The target is a flavodoxin-like domain-containing protein from Spirochaetia, and the sequence shown may be just one domain of it. The site combines part of a helix, the loop after it and the C-terminal tail. The binder is a nanobody, and both chains are numbered sequentially, with no antibody numbering scheme. All structures and binding outcomes here are computed predictions, with no assay behind them.

Target sequence: MGFLLVSYSLTGHVQFLCEIIATRLGCEHLPLAVKRPYPSQGFAKFYRGGRDATFHWPVRLATPIPDLSSFSTVIIATPVWASTVSPPIDSFLRKVDLSQKKVYVVISCSGGDTRRCQQRIHALAKSNGVLGSFLSIDPKEETWERDAQLASFCTAVMQGTIYEEEGSV

Starting nanobody: QVQLVESGGGLVQAGGSLRLSCAASGSTDDIERIGWYRQAPGKERELVAAIFILTGATYYADSVKGRFTISRDNAKNTVYLQMNSLKPEDTAVYYCAAKLFSNNRPYWGQGTQVTVSS

Predicted complex (target, then binder):
Amino acid sequence: MGFLLVSYSLTGHVQFLCEIIATRLGCEHLPLAVKRPYPSQGFAKFYRGGRDATFHWPVRLATPIPDLSSFSTVIIATPVWASTVSPPIDSFLRKVDLSQKKVYVVISCSGGDTRRCQQRIHALAKSNGVLGSFLSIDPKEETWERDAQLASFCTAVMQGTIYEEEGSV
Amino acid sequence: QVQLVESGGGLVQAGGSLRLSCAASGSTDDIERIGWYRQAPGKERELVAAIFILTGATYYADSVKGRFTISRDNAKNTVYLQMNSLKPEDTAVYYCAAKLFSNNRPYWGQGTQVTVSS
Repeated sequence: MGFLLVSYSLTGHVQFLCEIIATRLGCEHLPLAVKRPYPSQGFAKFYRGGRDATFHWPVRLATPIPDLSSFSTVIIATPVWASTVSPPIDSFLRKVDLSQKKVYVVISCSGGDTRRCQQRIHALAKSNGVLGSFLSIDPKEETWERDAQLASFCTAVMQGTIYEEEGSV
Repeated sequence: QVQLVESGGGLVQAGGSLRLSCAASGSTDDIERIGWYRQAPGKERELVAAIFILTGATYYADSVKGRFTISRDNAKNTVYLQMNSLKPEDTAVYYCAAKLFSNNRPYWGQGTQVTVSS
């Protein structure tokens, strides 16, 4: 069955992770674009991006959404904006029905809290839940530990199993 | 911090049933999912069933699908595993685990022994 990787990246961090994931999985990749691109710098970046994310404001996608029927598994890759999911990913999730699909998430965040982003995605993905989340808290840092965790994540995706890290309190 | 307490294990004849309970306390609002895992002697720990707290969605391993049912009681912050049509191969220590939104590593309970005799 097919794998689809849906992503949004403004500054390239999510795109970098997605290139690795797509190579490991051999999956189709759907990078989302919006009709009114966000600026990558300056006051307008914080104002417009922060406003849209904070209010969960729908945005117009430039990327056509394909028929999802040939994909059994969808991986959602997003940065955290204003403590939540990026507006293009939010808009995508509202337009599709993932209830019969396995869903995995990749989140890039600069030292922040990913909880609300994850909760929003879980709510929008609906009935089947999210089987695993790969969290990249320091998007510029690559370590062998992170590479091993990403490989383990990809293995869980390939197997259709819940992704989890070993160990606990 | 989340604390998990399992109960309901024991000895049962093949074809019988048991109901396991996992009571959660502490920062339960941060729980993404609660899962039941099992580990038989000499084998790796495996996920058996999970319930996603926000949506109520459930997940089952193929080996238990149709025989085991995971459920929750929100008022008691408790997750149950109803295990029917038990087989000797189900013999294991059963653990509940909570995966938090804020942490990729789950919190584990102490485990409860389930023994299925032929």

The starting nanobody is the first running best. What happens when Leu54→Phe enlarges a side chain in its CDR2? The candidate comes out behind in the prediction. Leucine rests against Gln119, His122 and Ala123 on the target helix. A ring may be too bulky there, but the mutant has no reliable pose to confirm this.

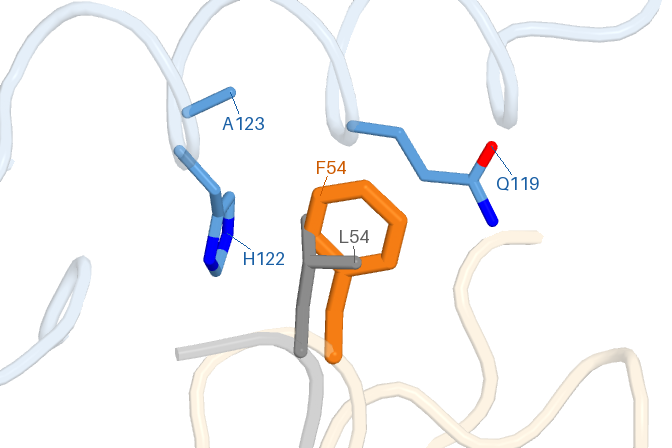
Leu54→Phe, with the old side chain in gray, the new one in orange and target Gln119, His122 and Ala123 in blue. These views use one predicted model apiece and draw its polar contacts as dashes; the discussion ignores those that don't recur across predictions.

Can CDR3 trade a ring for a polar amide, as in Phe101→Gln? This is expected to hurt badly. Phenylalanine lies against target Arg115, Gln118, Gln119 and His122, and its backbone hydrogen-bonds to Gln118. The mutant cannot be placed with confidence, though glutamine presumably covers this helix face less well.

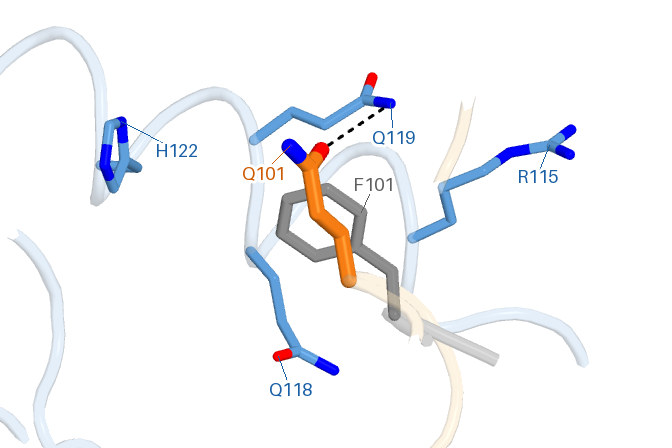
Phe101→Gln beside target Arg115, Gln118, Gln119 and His122.

How does an acid fare in CDR2, with Tyr59→Glu? It falls far behind in the prediction. Tyrosine leans on target Ile162, a nonpolar partner that would probably suit a carboxylate poorly. Where the glutamate sits is uncertain.

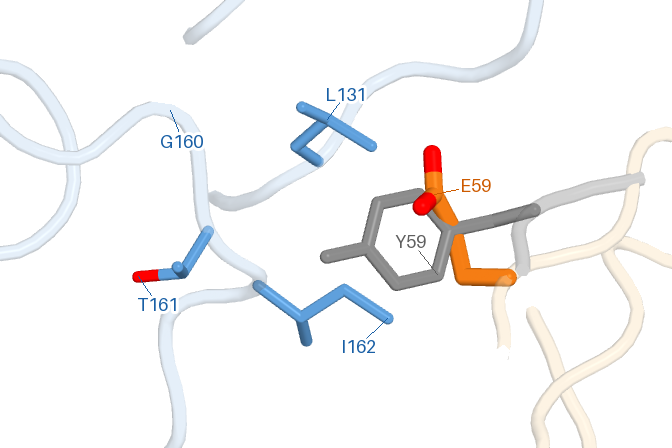
Tyr59→Glu near target Leu131, Gly160, Thr161 and Ile162.

What if Asn104→Pro stiffens CDR3? The mutation is expected to help, and it enters the running best. Asparagine hydrogen-bonds to the backbone of target Ser133 and contacts Leu135 and Glu165, whereas proline only grazes Glu165. Elsewhere, binder Phe52 gains target Ile162 and binder Arg105 gains target Gly167, so the benefit may lie in how the nanobody settles.

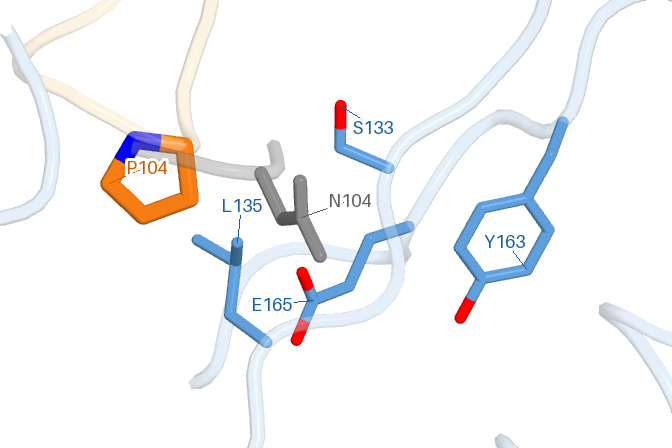
Asn104→Pro with target Ser133, Leu135, Tyr163 and Glu165.

What comes of combining Asp29→Tyr and Asp30→Tyr in CDR1 with Pro104→Arg? The prediction puts this candidate behind. Both aspartates form salt bridges with target Arg115. In their place, Tyr29 just brushes target Gln119, and Tyr30 lies against Arg115 and Gln119. Arg104 adds a salt bridge to target Glu165. The lost charge pairs may outweigh the new one, but the effects cannot be separated.

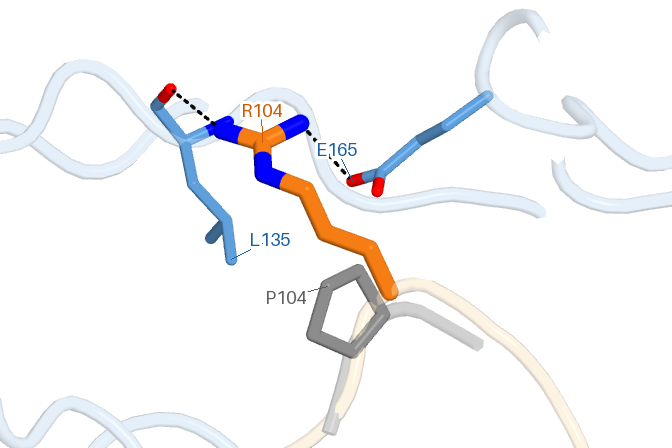
Pro104→Arg beside target Leu135 and Glu165.

And if Phe52→Asn and Tyr59→Gln in CDR2 accompany Arg105→Tyr in CDR3? Together they are expected to hurt greatly. In the running best, Phe52 covers target Gly129, Val130, Leu131 and Ile162, Tyr59 meets Thr161 and Ile162, and Arg105 touches Gly167 and Val169, hydrogen-bonding to the latter's backbone. No dependable pose emerges for the candidate, so lost aromatic packing is only a plausible cause.

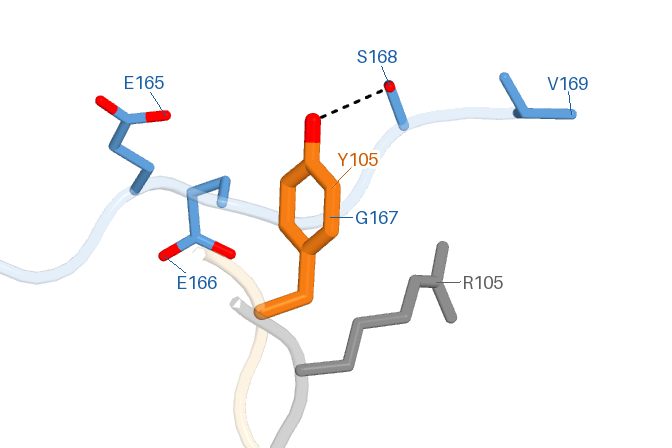
Arg105→Tyr along the target tail from Glu165 to Val169.

Does a branched hydrophobic side chain, Pro104→Ile, make a difference? The prediction comes out about level, and proline stays. Isoleucine makes fuller contact with target Glu165, but nonpolar contact with this acid apparently adds little.

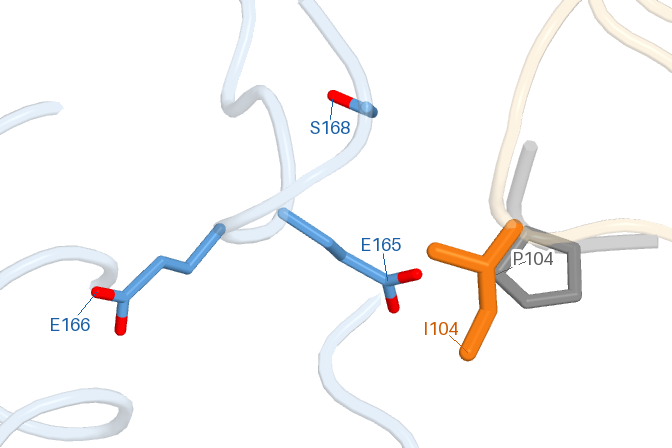
Pro104→Ile with target Glu165, Glu166 and Ser168.

What does moving a branch point do, as in Leu54→Ile? This candidate comes out ahead in the prediction and becomes the running best. Leucine at this stage reaches only target Gln119, while isoleucine also meets His122 and Ala123, suggesting that its shape fits the helix better. Binder framework residues Tyr37, Arg45 and Trp108 also pick up target Val169, while Arg105 leaves target Gly167.

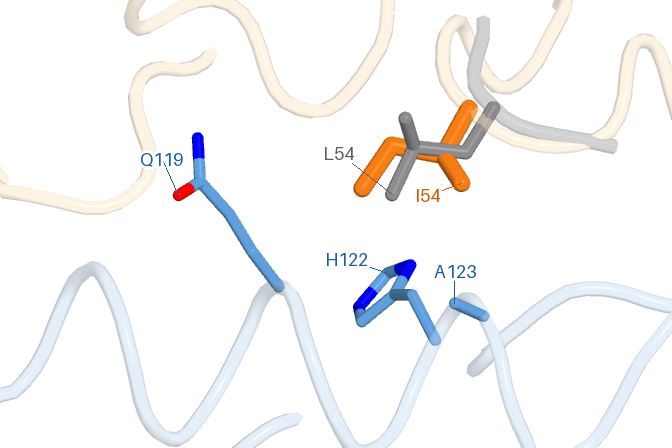
Leu54→Ile beside target Gln119, His122 and Ala123.

How do Ala57→Gly in CDR2 and Asn103→Ser and Pro104→Arg in CDR3 fare together? They are expected to help, and all are carried forward. Glycine keeps only a trace of alanine's contact with target Asn128, and position 103 has no lasting partner before or after. Arginine keeps proline's contact with target Glu165 and adds a salt bridge. That pairing is an appealing explanation, but no candidate isolates it.

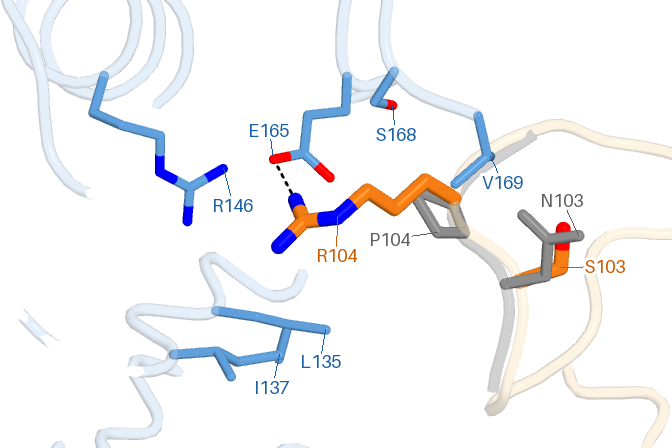
Pro104→Arg and Asn103→Ser, with target residues including Leu135, Glu165 and Ser168.

What follows from Thr58→Gln in CDR2, joined by Phe101→His and Arg104→Trp? The candidate lands far behind in the prediction. Beforehand, Thr58 bonds through its backbone to target Asn128, Phe101 covers the helix, and Arg104 pairs with target Glu165. Histidine is more polar than phenylalanine and tryptophan cannot form a salt bridge, but the pose is uncertain and no single mutation can be blamed.

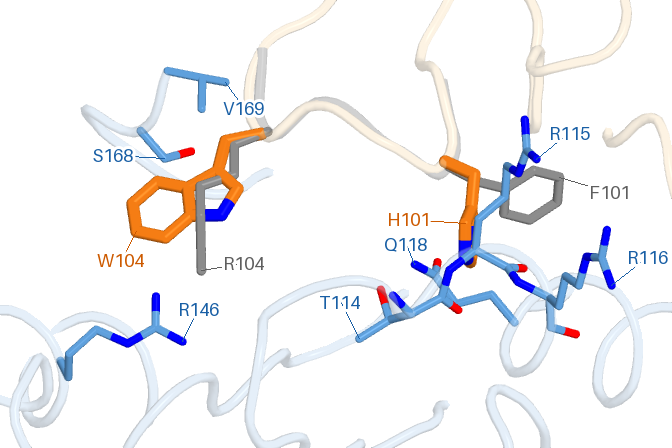
Phe101→His and Arg104→Trp laid onto the earlier design's pose, near target residues including Arg115, Gln118 and Ser168.

Does it matter if Thr58→Val removes a hydroxyl? Predicted binding is about unchanged, and the running best keeps threonine. Both residues hydrogen-bond to target Asn128 through their backbone, which probably makes the hydroxyl dispensable.

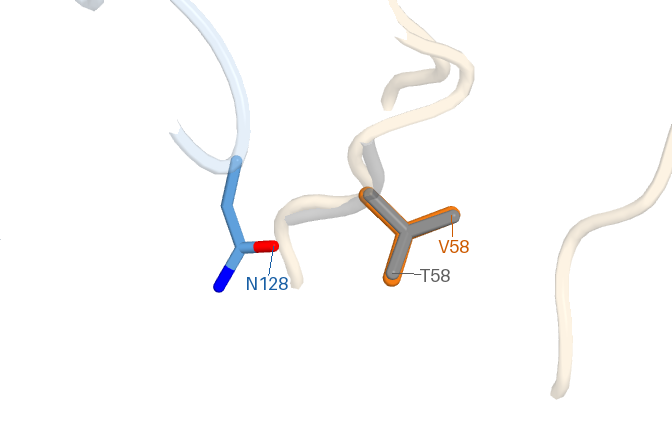
Thr58→Val beside target Asn128.

What about a ring at the same position, Thr58→His? It comes out roughly even in the prediction and is not adopted. The backbone bond to target Asn128 persists, again suggesting that the side chain matters little.

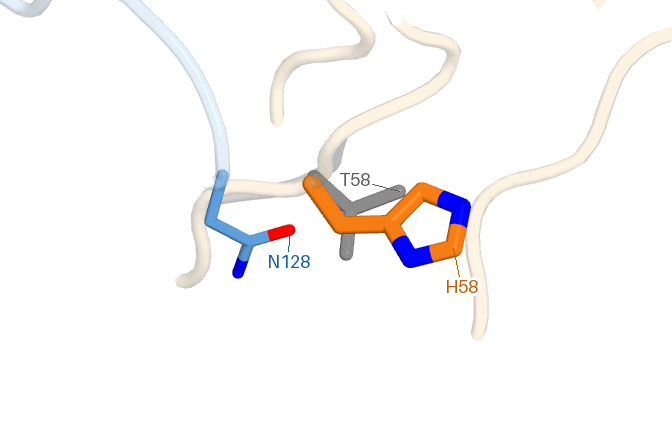
Thr58→His beside target Asn128.

How does the reversal Ile54→Leu play out in the current running best? It is expected to hurt. Leucine holds on to target Gln119 but loses His122 and Ala123, supporting the idea that branching close to the backbone suits this spot.

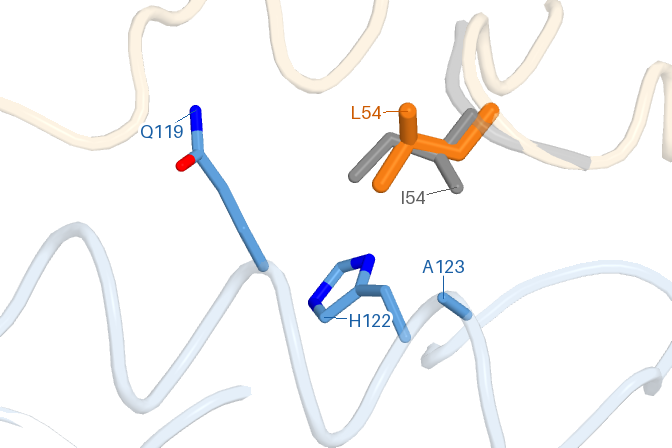
Ile54→Leu with target Gln119, His122 and Ala123.

What does Phe52→Asn do on its own? It puts the candidate far behind in the prediction. The ring's contacts with target Gly129, Val130, Leu131 and Ile162 give way to a hydrogen bond with His122. Binder Tyr37 and Ile54 also lose their packing against target Glu164 and Gln119, respectively. Gains elsewhere, including a salt bridge from binder Asp30 to target Arg115, seem unable to make up for uncovering the hydrophobic patch.

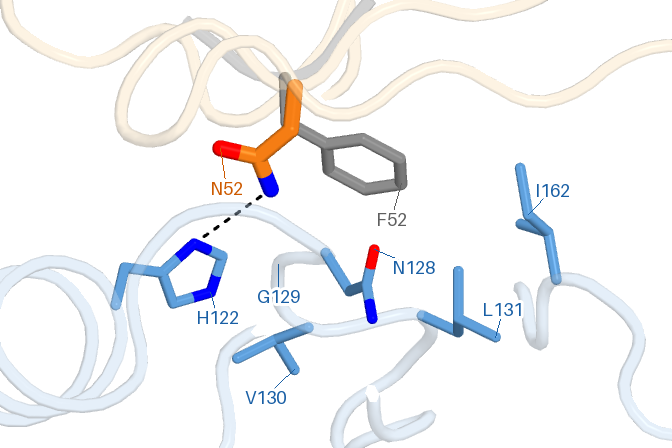
Phe52→Asn among target His122, Asn128, Gly129, Val130, Leu131 and Ile162.

Can a long, positive side chain serve in CDR2, through Tyr59→Arg? The mutation is expected to hurt. Tyrosine sits against target Thr161 and Ile162, while arginine lies along Leu131 and Ile162 and hydrogen-bonds to the backbone of Gly160. Further bonds to the target backbone appear elsewhere, but binder Arg104 loses its salt bridge with target Glu165. These mixed changes do not clearly explain the result.

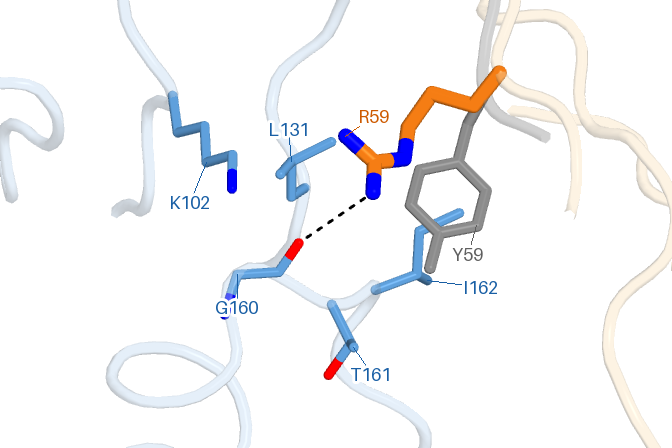
Tyr59→Arg near target Lys102, Leu131, Gly160, Thr161 and Ile162.

What is the effect of a short acid, Ile54→Asp? In the prediction, this candidate trails far behind. Isoleucine's contacts with target Gln119, His122 and Ala123 vanish, and aspartate finds no stable partner, probably because its charge favors water over the helix surface.

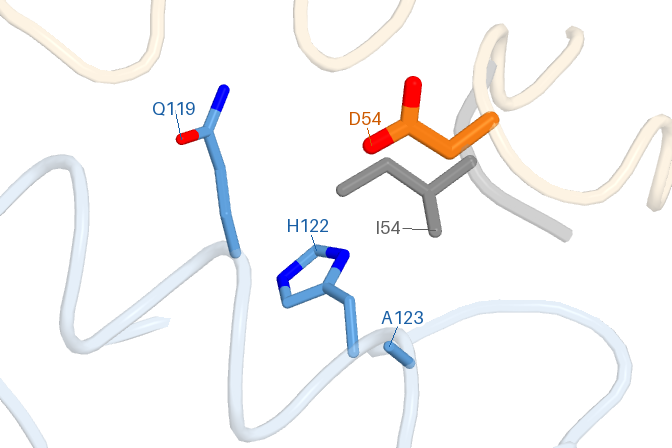
Ile54→Asp with target Gln119, His122 and Ala123.

How does CDR3 respond to Phe101→Leu, Arg104→Gly and Arg105→Lys at once? The set is expected to hurt severely. Leucine retains most of phenylalanine's helix contacts but misses target His122. Glycine gives up the salt bridge with target Glu165, and lysine only skims Gly167 and Ser168, where arginine rests on Ser168. Binder Phe52 and Tyr59 also lose some packing, so the cost may be shared.

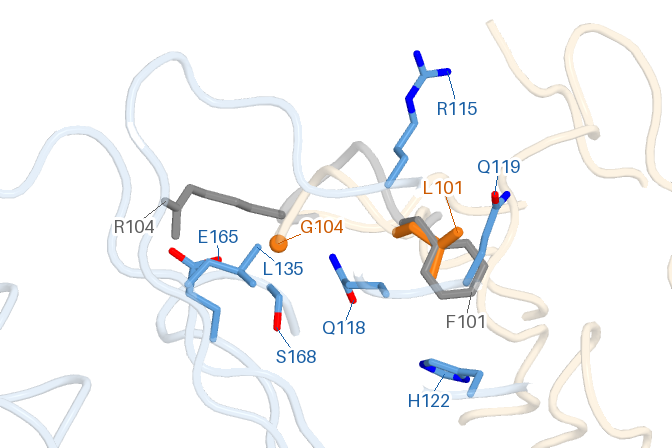
Phe101→Leu and Arg104→Gly, with target residues including Arg115, Gln118, His122 and Glu165.

Where does a larger aromatic, Phe101→Trp, leave the design? It comes out far behind in the prediction. Like phenylalanine, tryptophan contacts target Arg115, Gln118, Gln119 and His122, but its backbone no longer hydrogen-bonds to Gln118. The bigger ring may displace the loop, although the contacts hardly explain so large a drop.

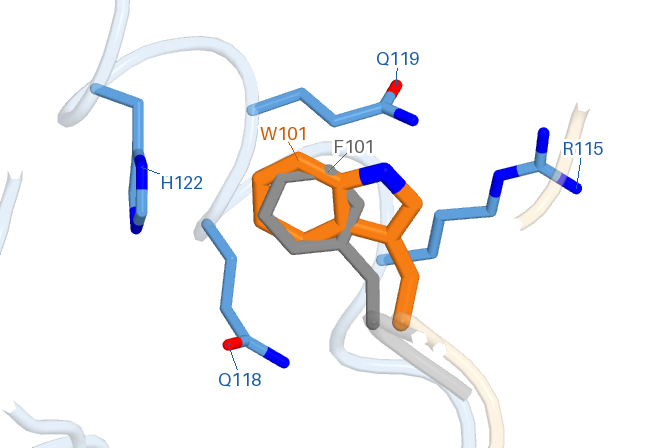
Phe101→Trp beside target Arg115, Gln118, Gln119 and His122.

The best design overall differs from the start by Leu54→Ile, Ala57→Gly, Asn103→Ser and Asn104→Arg. It comes out far ahead of the start in the prediction, with a confidently modelled interface.

Its sequence: QVQLVESGGGLVQAGGSLRLSCAASGSTDDIERIGWYRQAPGKERELVAAIFIITGGTYYADSVKGRFTISRDNAKNTVYLQMNSLKPEDTAVYYCAAKLFSSRRPYWGQGTQVTVSS

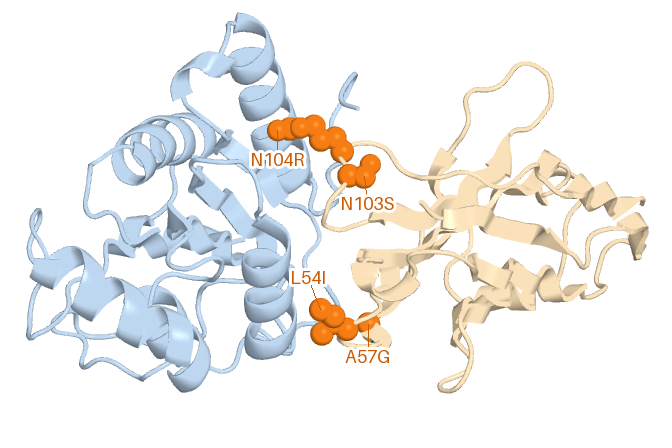
The whole final complex, with the target in pale blue, the binder in pale orange and the side chains that differ from the start as orange spheres.

Against this target, the predictions favor hydrophobic side chains of a particular shape. On the helix, they prefer binder Phe101 to glutamine or tryptophan, and Ile54 to leucine, phenylalanine or aspartate. Around target Leu131 and Ile162, they favor the rings of binder Phe52 and Tyr59, with Arg33 and Leu47 also touching Ile162.

On the acidic tail, binder Tyr37 hydrogen-bonds to target Glu164 and Arg104 pairs with target Glu165, though that arginine is favored only as part of a combination. Binder position 58 works through its backbone and accepts threonine, valine or histidine. The predictions argue against polar or charged replacements at binder positions 52, 54, 59 and 101, even ones that bring a new hydrogen bond, and against extra bulk at 54 and 101.